Designing a nanobody against the flagellar protein FlgP

The largely helical site on FlgP from Alteromonadales mixes leucine, isoleucine and tyrosine side chains with charged and polar groups. A binder has to cover the nonpolar surface while compensating any polar group that it cuts off from water. Every effect on binding described here, like every structure, comes from computation and not from experiment.

Target sequence: MEPQDYPVLSAIGYAPIKAQRGATDSTKMLMAIKASKLDAYRELTEQVYGQKVDGSQTLSNFILSDERLSSSVQGVIRGARVIKSYPVGDDLYATELELDFKRVYDIYLSTARPKRVKDVHYY

Starting nanobody: EVQLVESGGGLVQTGDSLRLSCAASGSDISYGIMAWFRQAPGKQRELVARVFASGSEYYADFAKVRFTISRDTAKQTVYLQMSSLRPEDTAVYYCAVILDFSSYWGQGTQVTVSS

Structure prediction before any mutation:
């Protein structure tokens, strides 16, 4: 049995534009886009790892202790969908990411819990 | 790449306090997720505490009252302050960092709590 409430997680990352390395304004802008996306990934990772799964335990208890699970979940986070990418004011760039938590939970089920009878029957 | 070195373990008595340190080198860990794990002989490794880059902390039930995780980004170091130690806290303590889609682990430091 899958959890009924799969959140759609979203994260916004920010980066300054003018402070980026680069010889040209275009290069600085490209670096800011990349940096804002990395900032969003960092926030999204914390949201994923902070999800509660068993009363007081979070998903981080299980992910951090299992290297294969950790690698797979990090790959899903890296593949999160960019839903917005835009400048903000004069000197900030923002990237917004979205991730269906079901994708993370499916990895957990397939990797960590293949023997649970209730979880095998998805209704 | 990140290298992590734990220190501060040792032999202490029940009721003592001990501060573990984890020094990082190679990359700036201030954006990473920092955690302490422990492993007692014959037992599985278990999460003790973790702190997000945002500052959000989580503690296992056995650690909530007695242990505090913290970090000093200027020194690239994460700490575990342990108070009111019990023989049940005897374990090898490991530092871990999640940074840039990678997990890094230290070699561990032994903490032994005698009666």

Residues are numbered sequentially along each chain, not by an antibody scheme. Each variant carries a substitution in the binder and is compared with the current lead, which at first is the starting nanobody.

1. What happens when S102E puts a glutamate into the binder's CDR3 loop? Result: The variant comes out about level in the prediction, and the current lead stays. Binder S102 hydrogen-bonds through its backbone to target Q74, whereas E102 has no lasting contact with the target. That bond therefore seems to contribute little.

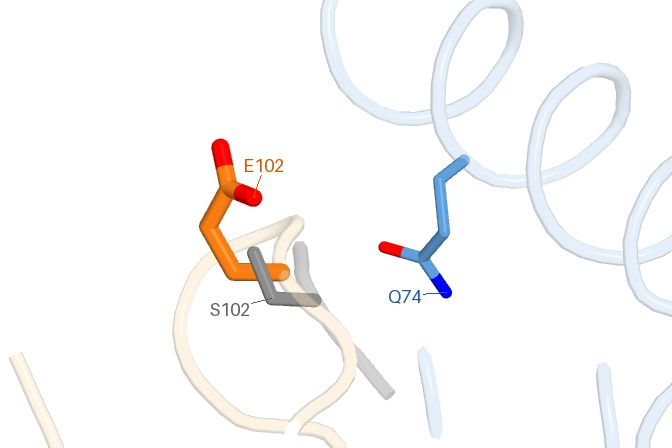
S102E is shown beside target Q74, with the old side chain in gray, the new one in orange and the target in blue. In every panel, a dashed line is a polar contact in that particular model; the text counts only contacts that most of the models share.

2. How does F52Y, which adds a hydroxyl to a ring in CDR2, affect the design? Result: It is predicted to bind far worse and is dropped. Binder F52 lies against target E46, Y49 and G50, but with tyrosine there is no reliable model of the complex. The hydroxyl may lack room or a hydrogen-bond partner, although no contacts are available to confirm this.

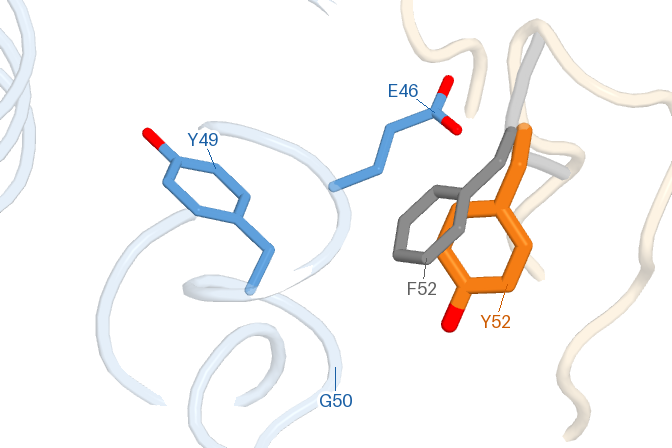
F52Y is overlaid on the current lead's pose, with target E46, Y49 and G50.

3. And if F52N replaces the same ring with a small amide? Result: This variant comes out far behind in the prediction, so F52 stays. Its placement on FlgP is uncertain. Asparagine is short and polar, and probably cannot replace the nonpolar cover that phenylalanine gives target Y49 and G50.

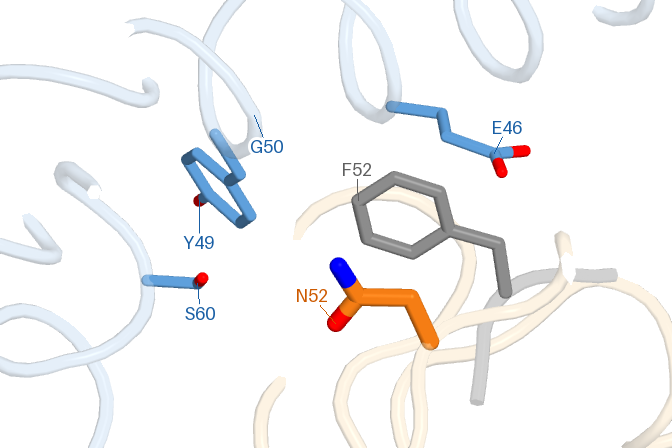
F52N is shown with target E46, Y49, G50 and S60.

4. What does S54D, also in CDR2, do? Result: Predicted binding is far worse, and the serine is retained. Binder S54 hydrogen-bonds to target E46, while the aspartate variant has no dependable pose. A likely reason is that a hydrogen-bond donor gives way to a negative charge next to another carboxylate.

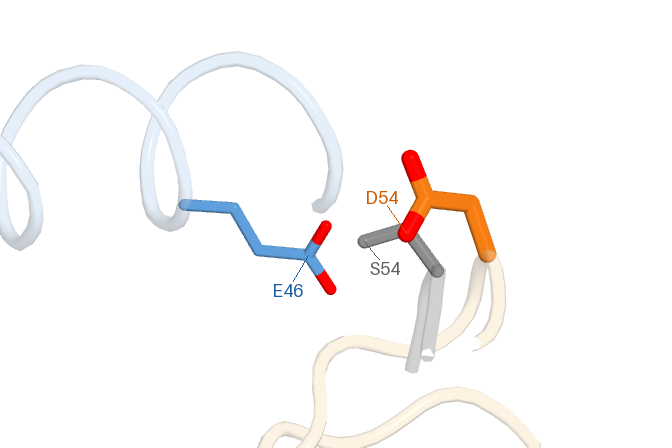
S54D is shown next to target E46.

5. How does the design respond to S103G in CDR3? Result: It comes out behind in the prediction, and the substitution is discarded. Binder S103 hydrogen-bonds to target S70 and Q74, and glycine holds no consistent contact. Losing the hydroxyl is the simplest explanation, though glycine may also loosen the loop.

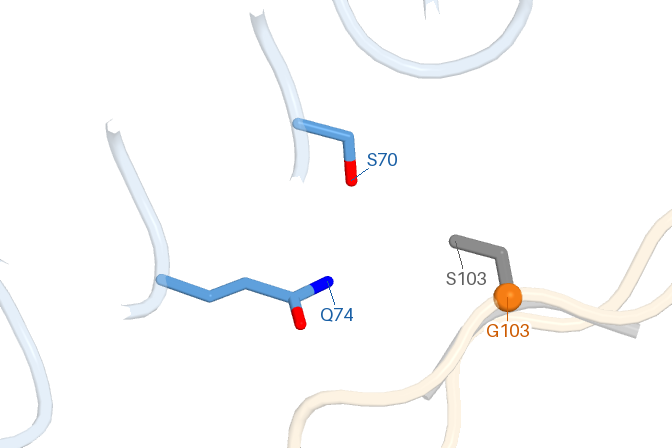
S103G is shown with target S70 and Q74.

6. What follows from F52M, which trades the CDR2 ring for a thioether chain? Result: The variant is predicted to bind better and becomes the current lead. Like the ring, M52 rests against target E46 and Y49, but here it touches target S60 in place of G50. Elsewhere, binder R50 gains a hydrogen bond to target N61, binder Y58 gains one to target Q57, and binder A96 meets target L64, while binder I33 leaves target E46. Methionine is still nonpolar, and its flexibility may let the surrounding interface settle more closely.

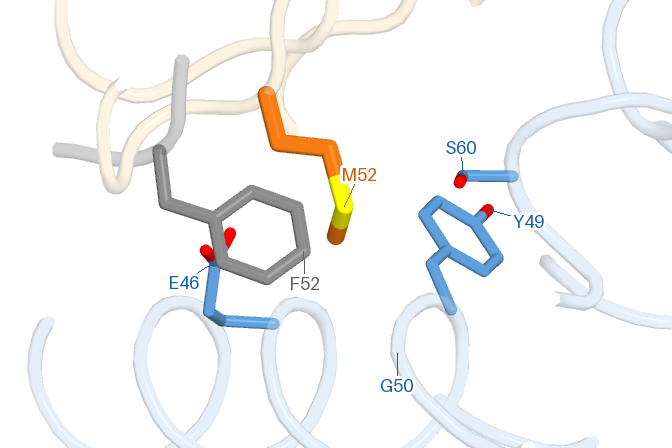
F52M is shown among target E46, Y49, G50 and S60.

7. What is the effect of F101W, a larger aromatic in CDR3? Result: It falls far behind in the prediction and is not kept. Binder F101 sits among target Y41, Q74, I77 and R78. Tryptophan keeps these neighbours and also reaches target L38, while binder Y58 loses its hydrogen bond to target Q57. The larger ring may shift the nanobody, but the contacts alone do not explain so large a drop.

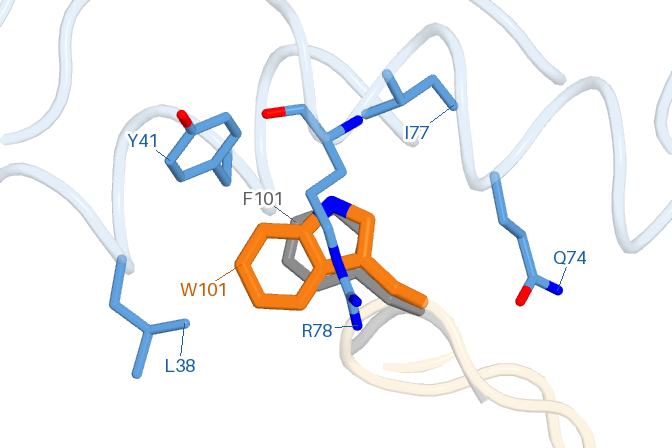
F101W is shown with target L38, Y41, Q74, I77 and R78.

8. How does F101N, a smaller and polar residue at that position, compare? Result: The variant is predicted to bind worse, leaving the current lead in place. Of the phenylalanine's partners, N101 touches only target Q74, and the backbone hydrogen bond from binder S102 to that residue disappears. The loss probably reflects the uncovering of target Y41, I77 and R78.

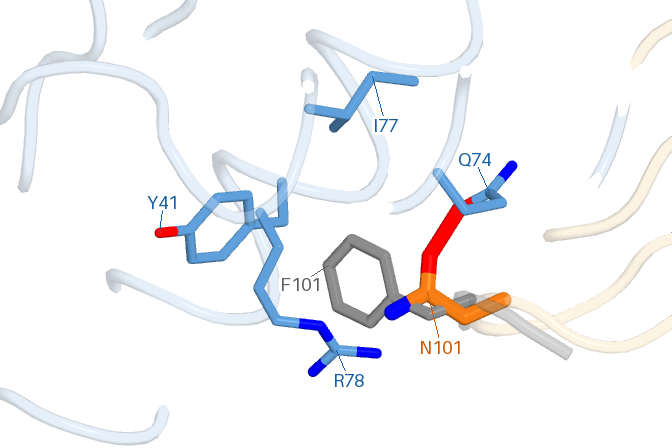
F101N is shown with target Y41, Q74, I77 and R78.

9. What about a long, positively charged side chain there, F101K? Result: Predicted binding is far worse, so F101 remains. No trustworthy pose replaces the one in which the ring meets target Y41 and I77. Lysine would bring charge to a partly nonpolar patch that already contains target R78. Together, the variants at 101 suggest that both size and nonpolar character matter.

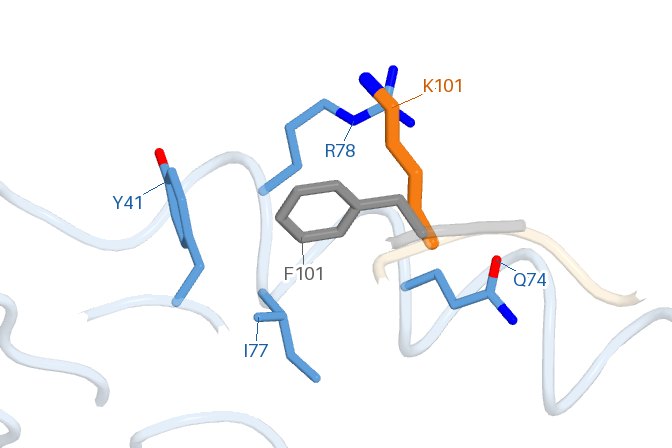
F101K is overlaid on the current lead's pose, with target Y41, Q74, I77 and R78.

10. How does S54N, a neutral amide in CDR2, fare? Result: It comes out far behind in the prediction and is set aside. In the current lead, binder S54 hydrogen-bonds to target E46 through both backbone and side chain. Asparagine keeps the backbone bond, but its side chain merely rests against the glutamate. Charge alone thus cannot explain the results at 54, and the reach and geometry of the serine hydroxyl seem important.

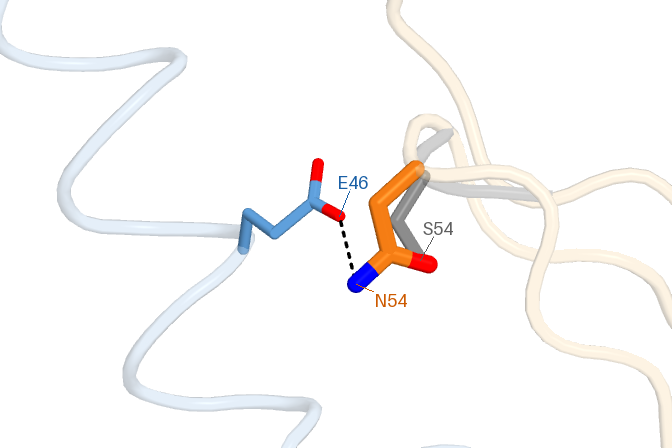
S54N is shown beside target E46.

11. What does Y31E do in CDR1? Result: The variant is predicted to bind far worse, and the tyrosine stays. Binder Y31 lies against target R42. Glutamate could in principle pair with that arginine, yet the complex no longer has a well-defined arrangement. The broad face of the ring may suit this spot better than an opposite charge does.

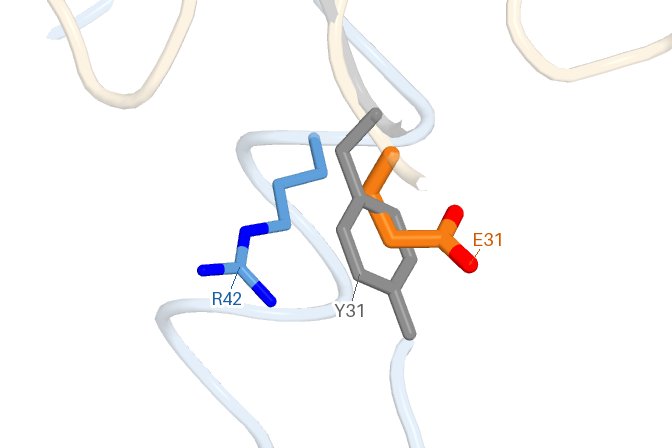
Y31E is shown with target R42.

12. What happens when M52K places a lysine in CDR2? Result: It lands far behind in the prediction and is dropped. Binder M52 contacts target E46, Y49 and S60, whereas the lysine variant cannot be placed with confidence. Although the glutamate is close, stripping water from a charged amine may cost more than any pairing returns.

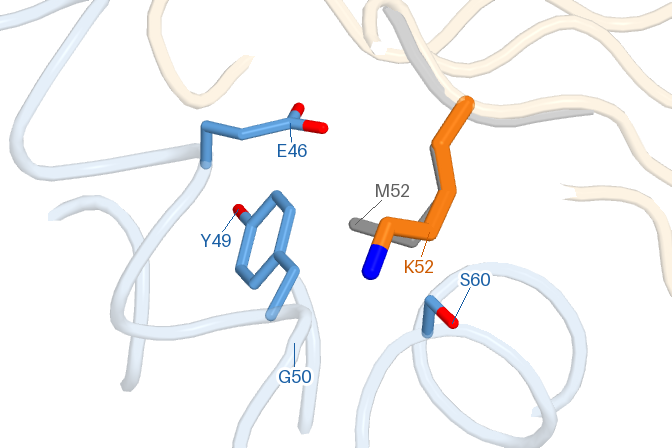
M52K is overlaid on the current lead's pose, with target E46, Y49, G50 and S60.

13. How does S103N, an amide in place of a CDR3 hydroxyl, turn out? Result: It comes out ahead in the prediction and joins F52M in the current lead. Just before this substitution, binder S103 hydrogen-bonds only to target Q74. Asparagine bonds to both target S70 and Q74 and also touches target L64, so its extra reach appears useful. Binder S102 loses its backbone bond to target Q74, which S102E already suggests is dispensable.

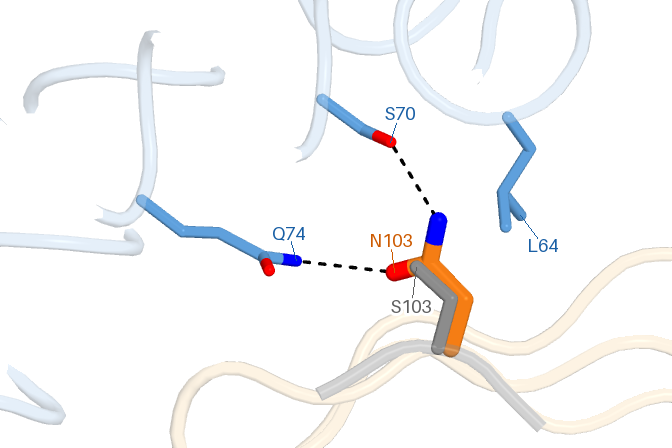
S103N is shown with target L64, S70 and Q74.

14. What comes of I98A, which shortens a nonpolar side chain in CDR3? Result: The variant is predicted to bind better, and the substitution is carried forward. Binder I98 contacts target Y49, I63 and L64, while alanine keeps only L64. Binder I33 also gains a contact with target S60. The contacts do not clearly explain the gain, but removing bulk may relieve crowding and let neighbouring residues approach the target.

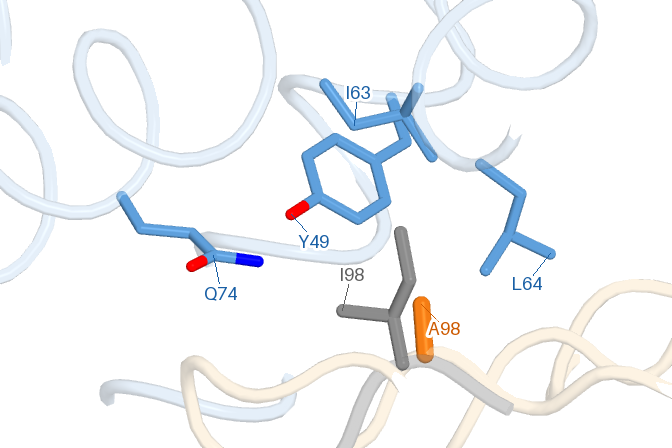
I98A is shown with target Y49, I63, L64 and Q74.

15. With I98A+S103N in place, what does M52F, a return to the starting residue, do? Result: It comes out behind in the prediction, so methionine stays. Both side chains touch target E46, Y49, G50 and S60, and the differences lie elsewhere. Binder I33 switches from target S60 to E46, binder Y58 replaces binder R50 as hydrogen-bond partner of target N61, binder W105 meets target S65, and binder A96 leaves target L64. The lost R50 and A96 contacts are ones that appear with F52M, which supports the idea that methionine helps by changing how the whole binder sits.

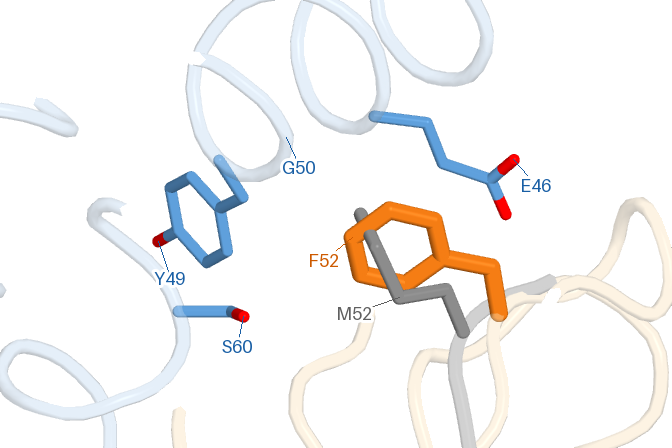
M52F is shown among target E46, Y49, G50 and S60.

16. What is the effect of A96Q at the base of CDR3? Result: Predicted binding is far worse, and the alanine is retained. The methyl group of binder A96 touches target L64, while the glutamine variant yields no convincing pose. There is probably little room for a long polar side chain against this leucine.

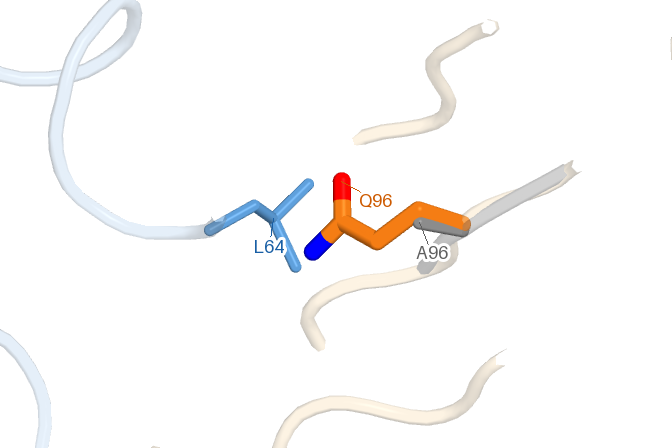
A96Q is overlaid on the current lead's pose, with target L64.

17. How does I33L, which moves a branch point in a CDR1 side chain, compare? Result: It comes out ahead in the prediction and becomes the current lead. Binder I33 contacts target Y49 and S60, and leucine keeps both while also reaching target L64. Since the two residues are isomers, the gain probably comes from a better match of shape.

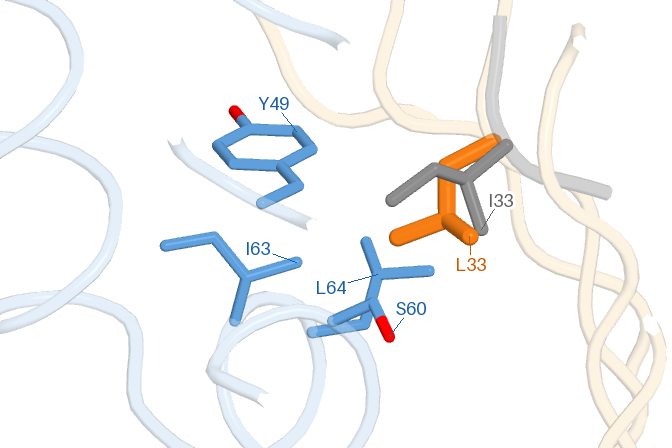
I33L is shown with target Y49, S60, I63 and L64.

18. What happens when M52R brings an arginine into CDR2? Result: The variant is predicted to bind far worse and is not kept. Arginine forms a salt bridge with target E46 but gives up methionine's contacts with target Y49, G50 and S60. Binder A53 also loses its backbone hydrogen bond to target E46. The new ion pair apparently fails to repay the lost packing and hydrogen bond.

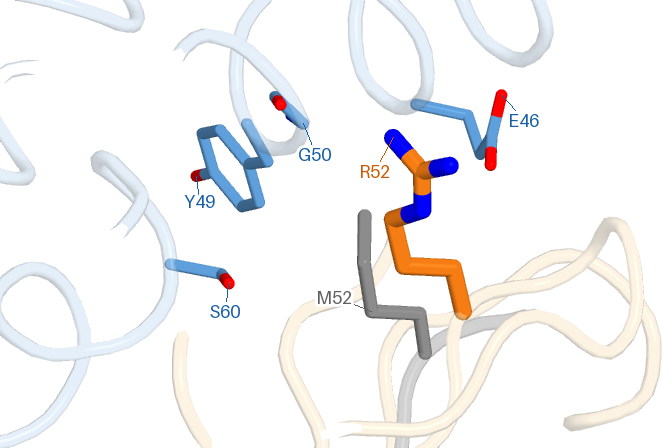
M52R is shown with target E46, Y49, G50 and S60.

The best design overall is I33L+F52M+I98A+S103N. It is predicted to bind far better than the starting nanobody, and its interface is modelled with confidence.

Final sequence: EVQLVESGGGLVQTGDSLRLSCAASGSDISYGLMAWFRQAPGKQRELVARVMASGSEYYADFAKVRFTISRDTAKQTVYLQMSSLRPEDTAVYYCAVALDFSNYWGQGTQVTVSS

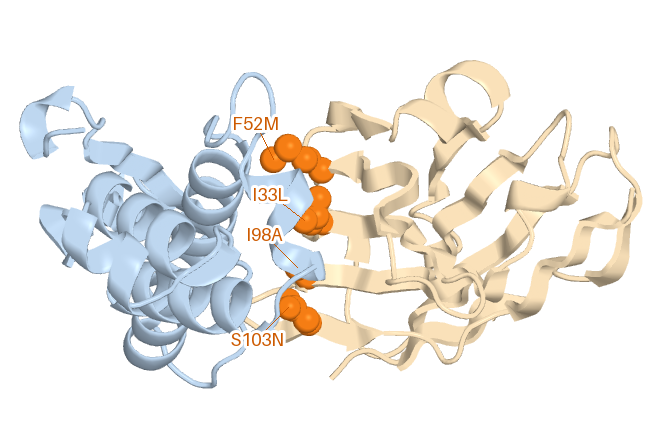
The final complex is shown with the target in pale blue, the binder in pale orange and the side chains of I33L+F52M+I98A+S103N as orange spheres.

The predictions favor a binder that covers target Y49, S60 and L64 with nonpolar side chains of well-matched size. That means methionine at binder position 52, leucine at 33, and alanines at 96 and 98. The binder's framework shares in the interface, with F37 and W105 against target L64 and L47 against target N61. Aromatic rings are favored at binder position 101, where phenylalanine meets target Y41, Q74, I77 and R78, and at 31, where tyrosine meets target R42.

Around this packing, the predictions favor precisely placed polar groups. Target E46 is best served by the hydroxyl of binder S54 and the backbone at binder positions 53 and 54, and target S70 and Q74 by an asparagine at binder position 103. In the final model, binder R50 also hydrogen-bonds to target S60 and N61, binder Y58 bonds to target Q57, and binder D100 forms a salt bridge with target R42, though no variant tests these positions directly.

The predictions disfavor polar or charged side chains at binder positions 52 and 101, tryptophan at 101, glutamine at 96, aspartate or asparagine at 54, and glycine at 103. They also disfavor giving up a packing residue for a charge that complements a target neighbour: Y31E, M52K and M52R are all predicted to bind far worse.